Mutations in a nanobody designed against a Bacteroidota RNA-binding protein

The target was an RNA-binding protein from Bacteroidota, possibly a single domain of it.

Target sequence: MYYYVLSDSVIVTMNILVSNLSANIIADDLVTLFSVYGSVSFAAIVRDKKSGRSKGRAFLEMPHDAQGEQAILALNHSLLDGMEMLVQEIIYKPGEFNN

Starting nanobody: QVQLQESGGGLVQAGGSLTLSCAVSGLTLSTYSMGWFRQAPGKEREFVAAINGSDGSTYYTDSVKGRFTISRDNAKNTVFLQMNSLKPEDTAVYYCAATRASSIALLPFEDIYKYWGQGTQVTVSS

Backbone model:
Amino acid sequence: MYYYVLSDSVIVTMNILVSNLSANIIADDLVTLFSVYGSVSFAAIVRDKKSGRSKGRAFLEMPHDAQGEQAILALNHSLLDGMEMLVQEIIYKPGEFNN
Amino acid sequence: QVQLQESGGGLVQAGGSLTLSCAVSGLTLSTYSMGWFRQAPGKEREFVAAINGSDGSTYYTDSVKGRFTISRDNAKNTVFLQMNSLKPEDTAVYYCAATRASSIALLPFEDIYKYWGQGTQVTVSS
Repeated sequence: MYYYVLSDSVIVTMNILVSNLSANIIADDLVTLFSVYGSVSFAAIVRDKKSGRSKGRAFLEMPHDAQGEQAILALNHSLLDGMEMLVQEIIYKPGEFNN
Repeated sequence: QVQLQESGGGLVQAGGSLTLSCAVSGLTLSTYSMGWFRQAPGKEREFVAAINGSDGSTYYTDSVKGRFTISRDNAKNTVFLQMNSLKPEDTAVYYCAATRASSIALLPFEDIYKYWGQGTQVTVSS
């Protein structure tokens, strides 16, 4: 039987929805911006399948929830490329995902 | 370059079983999350199942829970969807897809998947 030593805080990934983004914003822009507050493990811009145009929304993962909380506090309602960016946590709830 | 190739689709009677395979090349399966999606004629593509690349945890849409099982073989770089107790409403083109996202909260959203297969047809007759 092995005993595990907890040497770091438990990773609690914060899932983030960003909305009201300018069409000019790409995933790299968001990674750069959010990385000021901590590690970003994933980012994707929601795009229209036919045109490829941005829908003004993005998803991010930050593996440390405290860093994600700081990012939300700092960036929610801030201006990015002339538009007020909205930043909020997505919390998993059973049955809430698109079926 | 990354390629995903589905196989194993076909015609099956209601109550029957099929196993879909997704052969993956150009990426290391253990560092990606994999999903299965399906699209019935005239309907939006919908999430079916996902497997987290790092810890192997799985998630299923409610209509397939208890009937479908997603799994992977990292040595063969292949993902599987075992489909049991098939119903006519399972009739669709089934797609596999890959993403670097690892959170169960994001895996059902098709918008986060970068790589997609071409699809395999599953037809369930009554």

The site comprised target strand residues Asn15, Phe42, Phe59 and Glu61, flanked by loops bearing Val46, Lys49, Tyr92 and Phe97. The nanobody engaged it mainly through CDR3, where all mutations lay unless noted. Numbering is sequential along each chain, not by an antibody scheme. All structures and effects on binding were computed, not measured. Each variant was compared with the parent sequence, the best design up to that point.

The first variant combined A105E and F109D. Binder Ala105 had touched target Asn15 and Tyr92, and Phe109 had lain against target Phe59 and Phe97. The pair was expected to hurt binding. No reliable complex emerged, perhaps because carboxylates are costly to bury against aromatic rings.

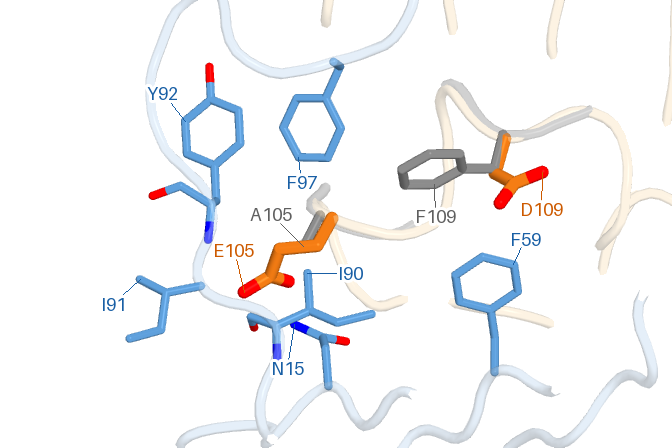
A105E and F109D laid onto the parent's pose near Asn15, Phe59, Tyr92 and Phe97, with old side chains gray, new ones orange and target residues blue. Each close-up shows one of several predicted models, with close polar atoms joined by dashes; the text goes by what most predictions agree on, which may be fewer bonds.

L106A was paired with F109Y. Leu106 had spanned target Asn15, Phe42, Phe59 and Glu61, beside the aromatic contacts of Phe109. This variant was also expected to hurt. Its placement was uncertain, and alanine may have been too short to cover the strands.

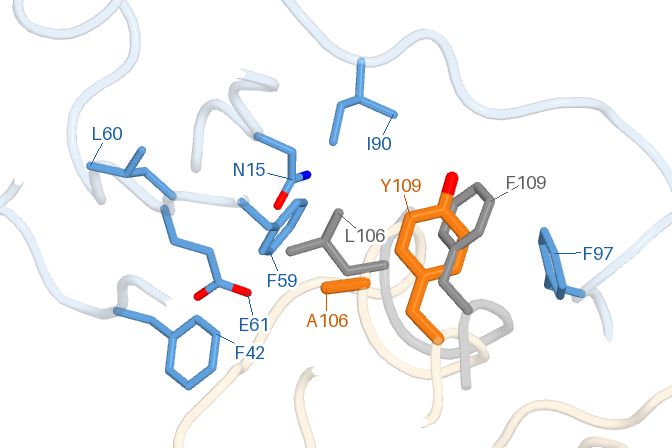
L106A and F109Y near target Asn15, Phe42, Phe59 and Glu61.

A105I and F109Y again replaced the residues facing target Asn15, Tyr92, Phe59 and Phe97. Together they were expected to help, and the variant became the parent sequence. Ile105 added a contact with target Ile90, plausibly extending the nonpolar interface, while Tyr109 kept both aromatic partners. This tolerance of tyrosine implicated L106A in the preceding loss.

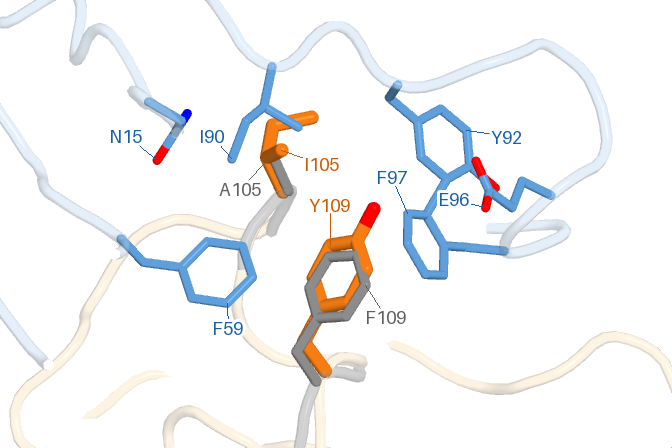
A105I and F109Y near target Asn15, Phe59, Ile90, Tyr92 and Phe97.

R100W and I112V altered two residues touching target Phe42, with Ile112 also reaching Phe59. The expected effect was harmful. Both replacements kept the same partners, so the contacts offered no explanation.

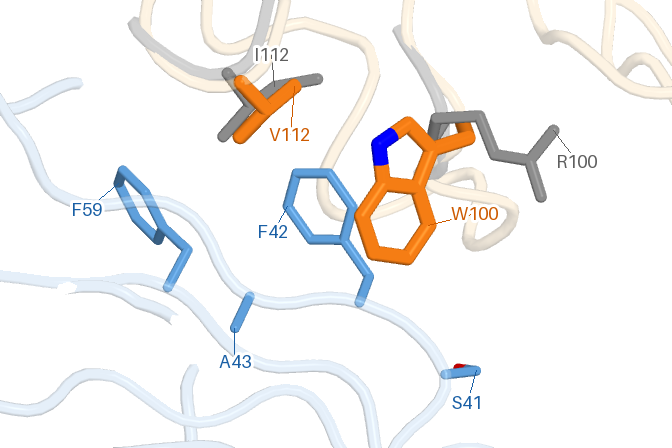
R100W and I112V beside target Phe42 and Phe59.

In the variant with A101G and Y109D, the original residues had rested on target Phe42 and on Phe59 and Phe97, respectively. These changes were expected to hurt greatly. No dependable pose was found. Glycine may have loosened the loop, and aspartate again put charge where a ring had been.

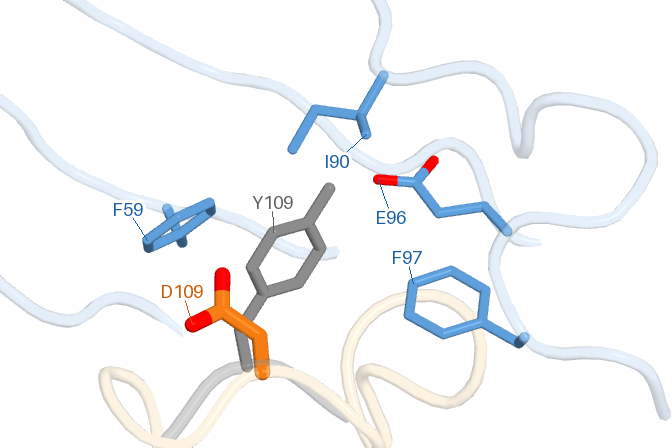
Y109D laid onto the parent's pose near target Phe59, Ile90 and Phe97.

R100W, facing target Phe42, was next combined with P108A, at a proline with no consistent contact in this parent. Binding was expected to change little, and the parent was retained. The pose nevertheless shifted: Ala108 and Tyr109 met target Lys93 and Pro94, and Tyr109 hydrogen-bonded to the backbone of target Tyr92. Removing proline may have let CDR3 rearrange.

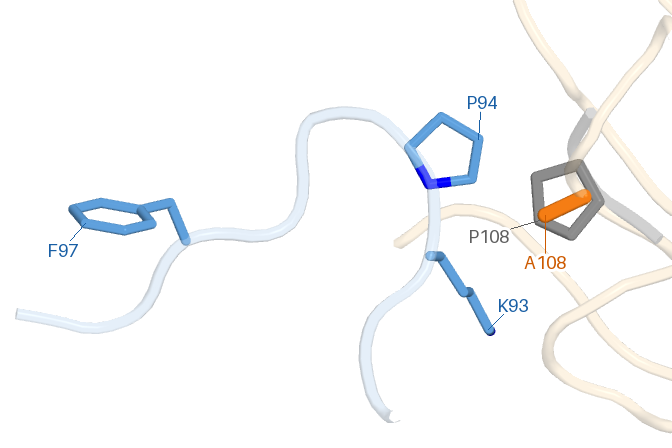
P108A near target Lys93, Pro94 and Phe97.

L106G and I112T changed the two aliphatic residues that shared target Phe42 and Phe59. They were expected to hurt severely. The nanobody could not be placed reliably, probably because deleting one side chain and making the other polar stripped the cover from both rings.

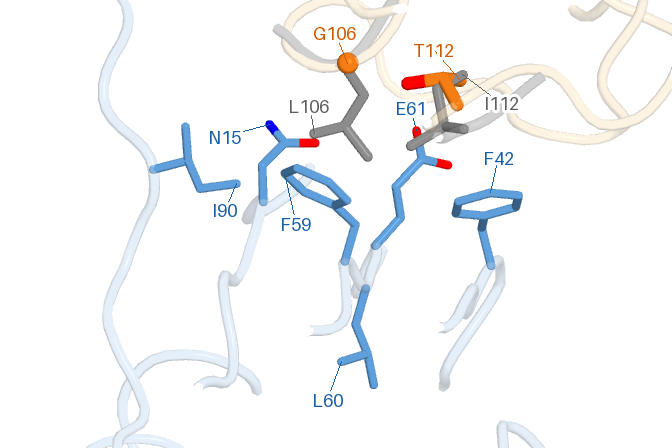
L106G and I112T laid onto the parent's pose near target Asn15, Phe42, Phe59 and Glu61.

R100W was then paired with P108F, replacing the arginine on target Phe42 and the proline that lacked a regular partner. This combination was expected to help and was carried forward. Trp100 stayed on Phe42, while Phe108 lay against target Lys93 and Pro94. The pose shifted, Tyr109 gained the same contacts as in the P108A variant, and Ile105 left target Asn15. Only position 108 distinguished the two variants, so phenylalanine was preferable here, perhaps because its ring covered more of the proline and lysine hydrocarbon.

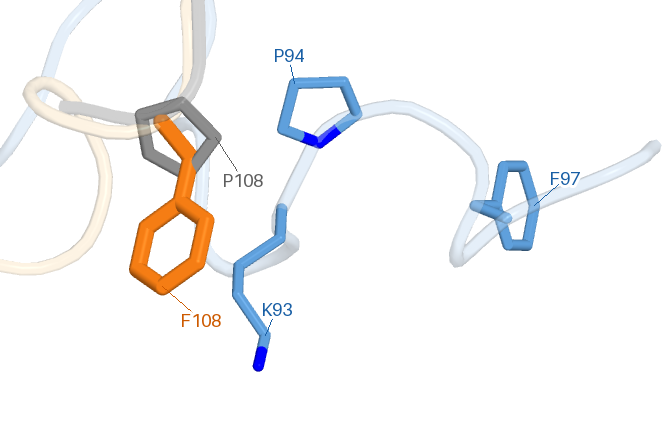
P108F near target Lys93, Pro94 and Phe97.

S102T and I112L were conservative substitutions. Ser102 had formed a backbone hydrogen bond with target Glu61, and Ile112 had contacted Phe42 and Phe59. A large loss was expected. No convincing pose remained, suggesting that altered branching at either position disturbed a close fit.

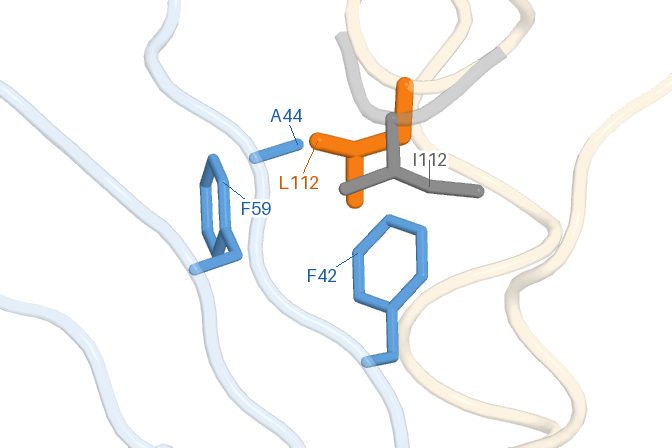
I112L near target Phe42, Ala44 and Phe59.

E110F and I112R replaced a glutamate without a stable partner in this parent and the isoleucine on the two target phenylalanines. The pair was expected to hurt badly. The complex was poorly defined, possibly because arginine brought bulk and charge into a nonpolar contact.

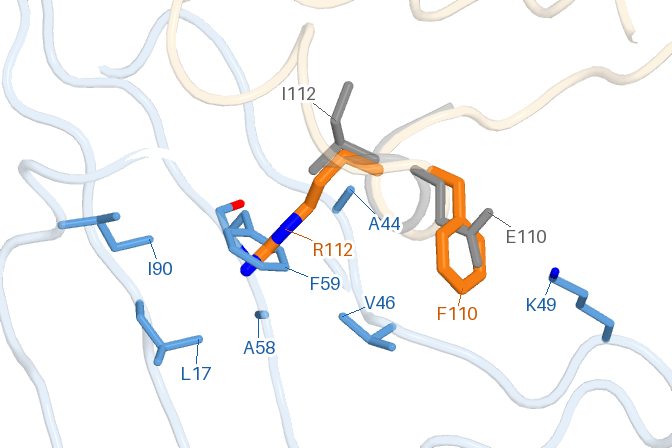
E110F and I112R laid onto the parent's pose near target Val46, Lys49 and Phe59.

Y109F came next, with D111S. Tyr109 had touched target Phe59, Ile90, Lys93 and Pro94 and hydrogen-bonded to the Tyr92 backbone, while Asp111 had touched Val46 and Phe59. The expected harm was large. No pose was well supported. Loss of the tyrosine hydroxyl, the aspartate charge or both could have been responsible.

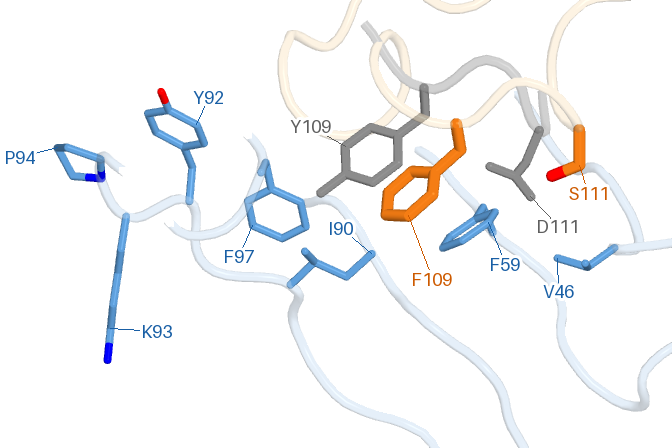
Y109F and D111S near target Val46, Phe59, Tyr92 and Pro94.

G53R, at a CDR2 position with no regular target contact, accompanied I112V on target Phe42 and Phe59. The variant was expected to help and replaced the parent sequence. Arg53 found no steady partner, Val112 kept both, and Asp111 lost contact with Phe59. These contacts did not explain the gain, and because I112V had also appeared in a poorer variant, neither mutation could be credited alone.

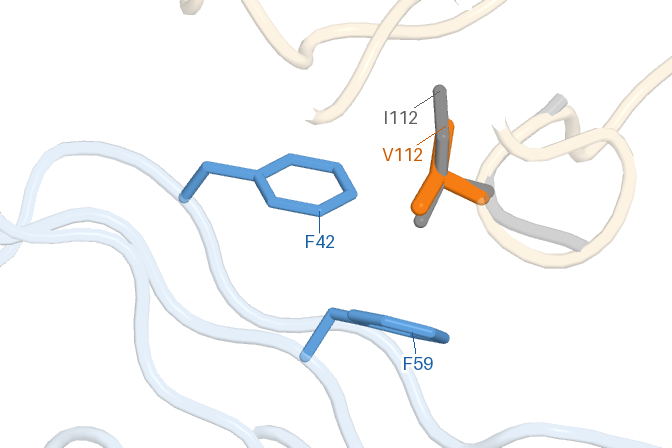
I112V beside target Phe42 and Phe59.

T31S in CDR1 was combined with F108A. Thr31 had no lasting contact, whereas Phe108 had met target Lys93 and Pro94. The changes were expected neither to help nor to hurt appreciably, and were not kept. Ala108 retained both partners, suggesting that the ring's earlier advantage depended on the surrounding sequence.

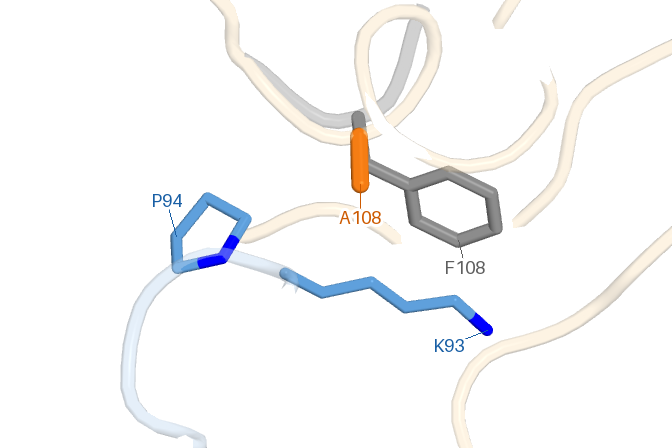
F108A beside target Lys93 and Pro94.

F108D and V112I changed the residue on target Lys93 and Pro94 and restored isoleucine against Phe42 and Phe59. This was expected to hurt considerably. The binding mode became uncertain. Since earlier parents had carried Ile112, suspicion fell on aspartate, which may have suited the nonpolar contact poorly despite the nearby lysine.

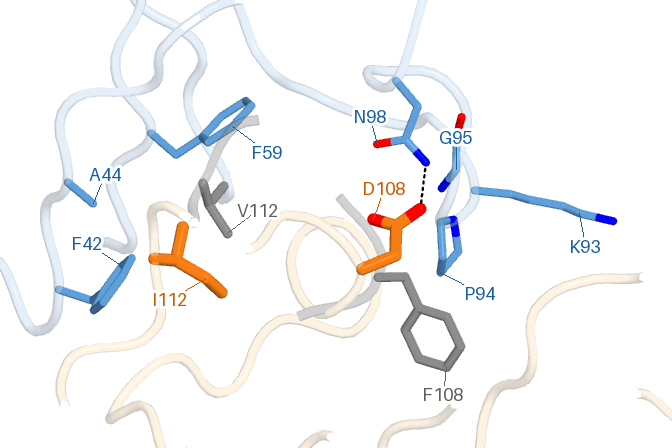
F108D and V112I near target Phe42, Phe59, Lys93 and Pro94.

I105M was joined with L106I. Ile105 had only grazed target Asn15 and the stretch from Ile90 to Lys93, while Leu106 had covered Asn15, Phe42, Phe59 and Glu61. The mutations were expected to hurt substantially. Met105 contacted target Asn15, Ile91 and Tyr92, and Ile106 kept all the leucine's partners, but Tyr109 lost Ile90, Lys93 and its hydrogen bond. The reshaped side chains may have displaced it.

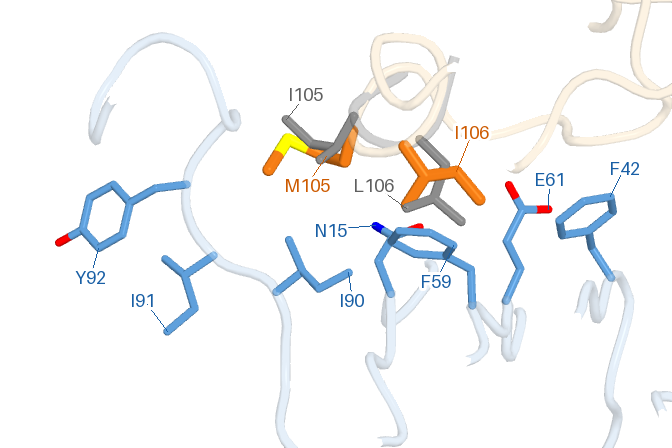
I105M and L106I near target Asn15, Phe42, Phe59, Ile91 and Tyr92.

F108M and Y109H replaced both rings facing target Lys93 and Pro94, including the hydrogen-bonding tyrosine. A steep decline was expected. Met108 moved to target Phe97 and His109 retained only Phe59, although Ile105 gained Asn15 and Ile90. Histidine was probably too short and polar to bridge strand and loop.

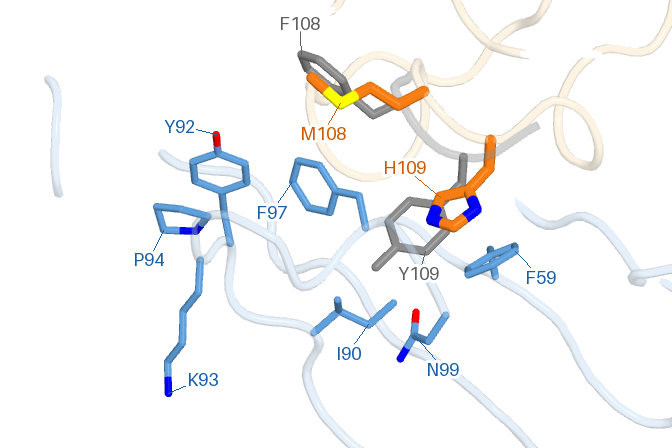
F108M and Y109H near target Phe59, Tyr92, Lys93, Pro94 and Phe97.

F108M and Y109F altered the same two contacts with the target loop. They were expected to hurt, though less than the histidine version. The pose shifted, with both residues on target Phe97 and Phe109 also on Phe59. The larger nonpolar ring probably fitted better than histidine, but lacked tyrosine's hydroxyl.

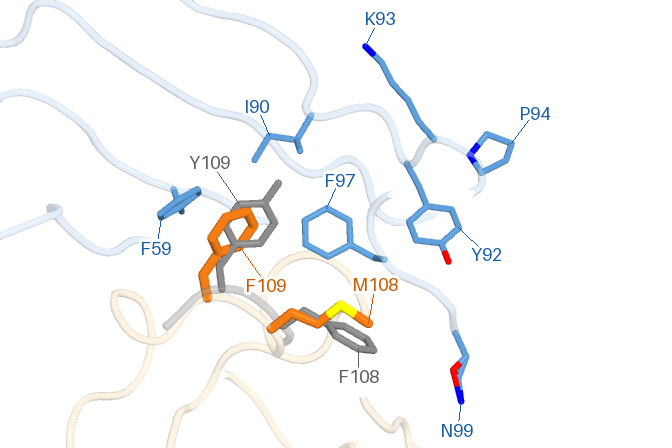
F108M and Y109F near target Phe59, Tyr92, Lys93, Pro94 and Phe97.

The best design carried G53R, R100W, A105I, P108F, F109Y and I112V. It was expected to bind far better than the starting nanobody, although its modelled interface was only moderately certain.

Final sequence: QVQLQESGGGLVQAGGSLTLSCAVSGLTLSTYSMGWFRQAPGKEREFVAAINRSDGSTYYTDSVKGRFTISRDNAKNTVFLQMNSLKPEDTAVYYCAATWASSIILLFYEDVYKYWGQGTQVTVSS

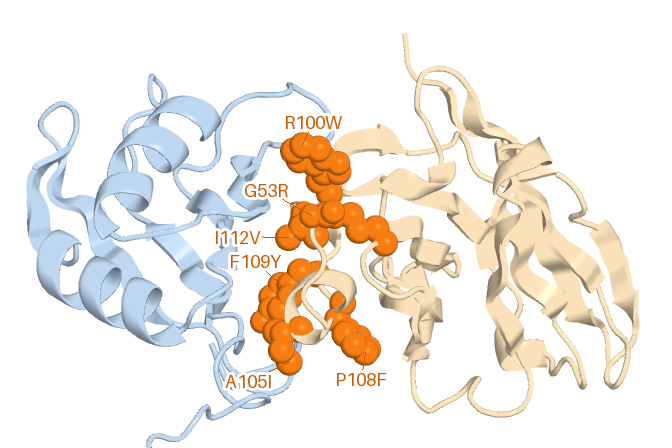
The final complex, with the target pale blue, the binder pale orange and side chains differing from the start as orange spheres.

The predictions favored a CDR3 that covered target Phe42 and Phe59 with nonpolar side chains: leucine at binder position 106 and valine or isoleucine at 112, with Trp100 and Ala101 alongside. Tyrosine was preferred at 109, linking target Phe59 to the Ile90–Pro94 loop and hydrogen-bonding to its backbone, with phenylalanine or alanine beside it at 108. Polar contacts bordered this core in the final model. Binder Ser102 and Ser103 hydrogen-bonded to target Glu61, Ser103 also to Asn15, and binder Glu110 and Asp111 formed salt bridges with target Lys49 and Arg57, respectively. Since mutations came in pairs, individual effects remained inferences, but the predictions argued against charge at 105, 108, 109 or 112, against shortening Leu106, and against assuming that conservative substitutions in this loop were harmless.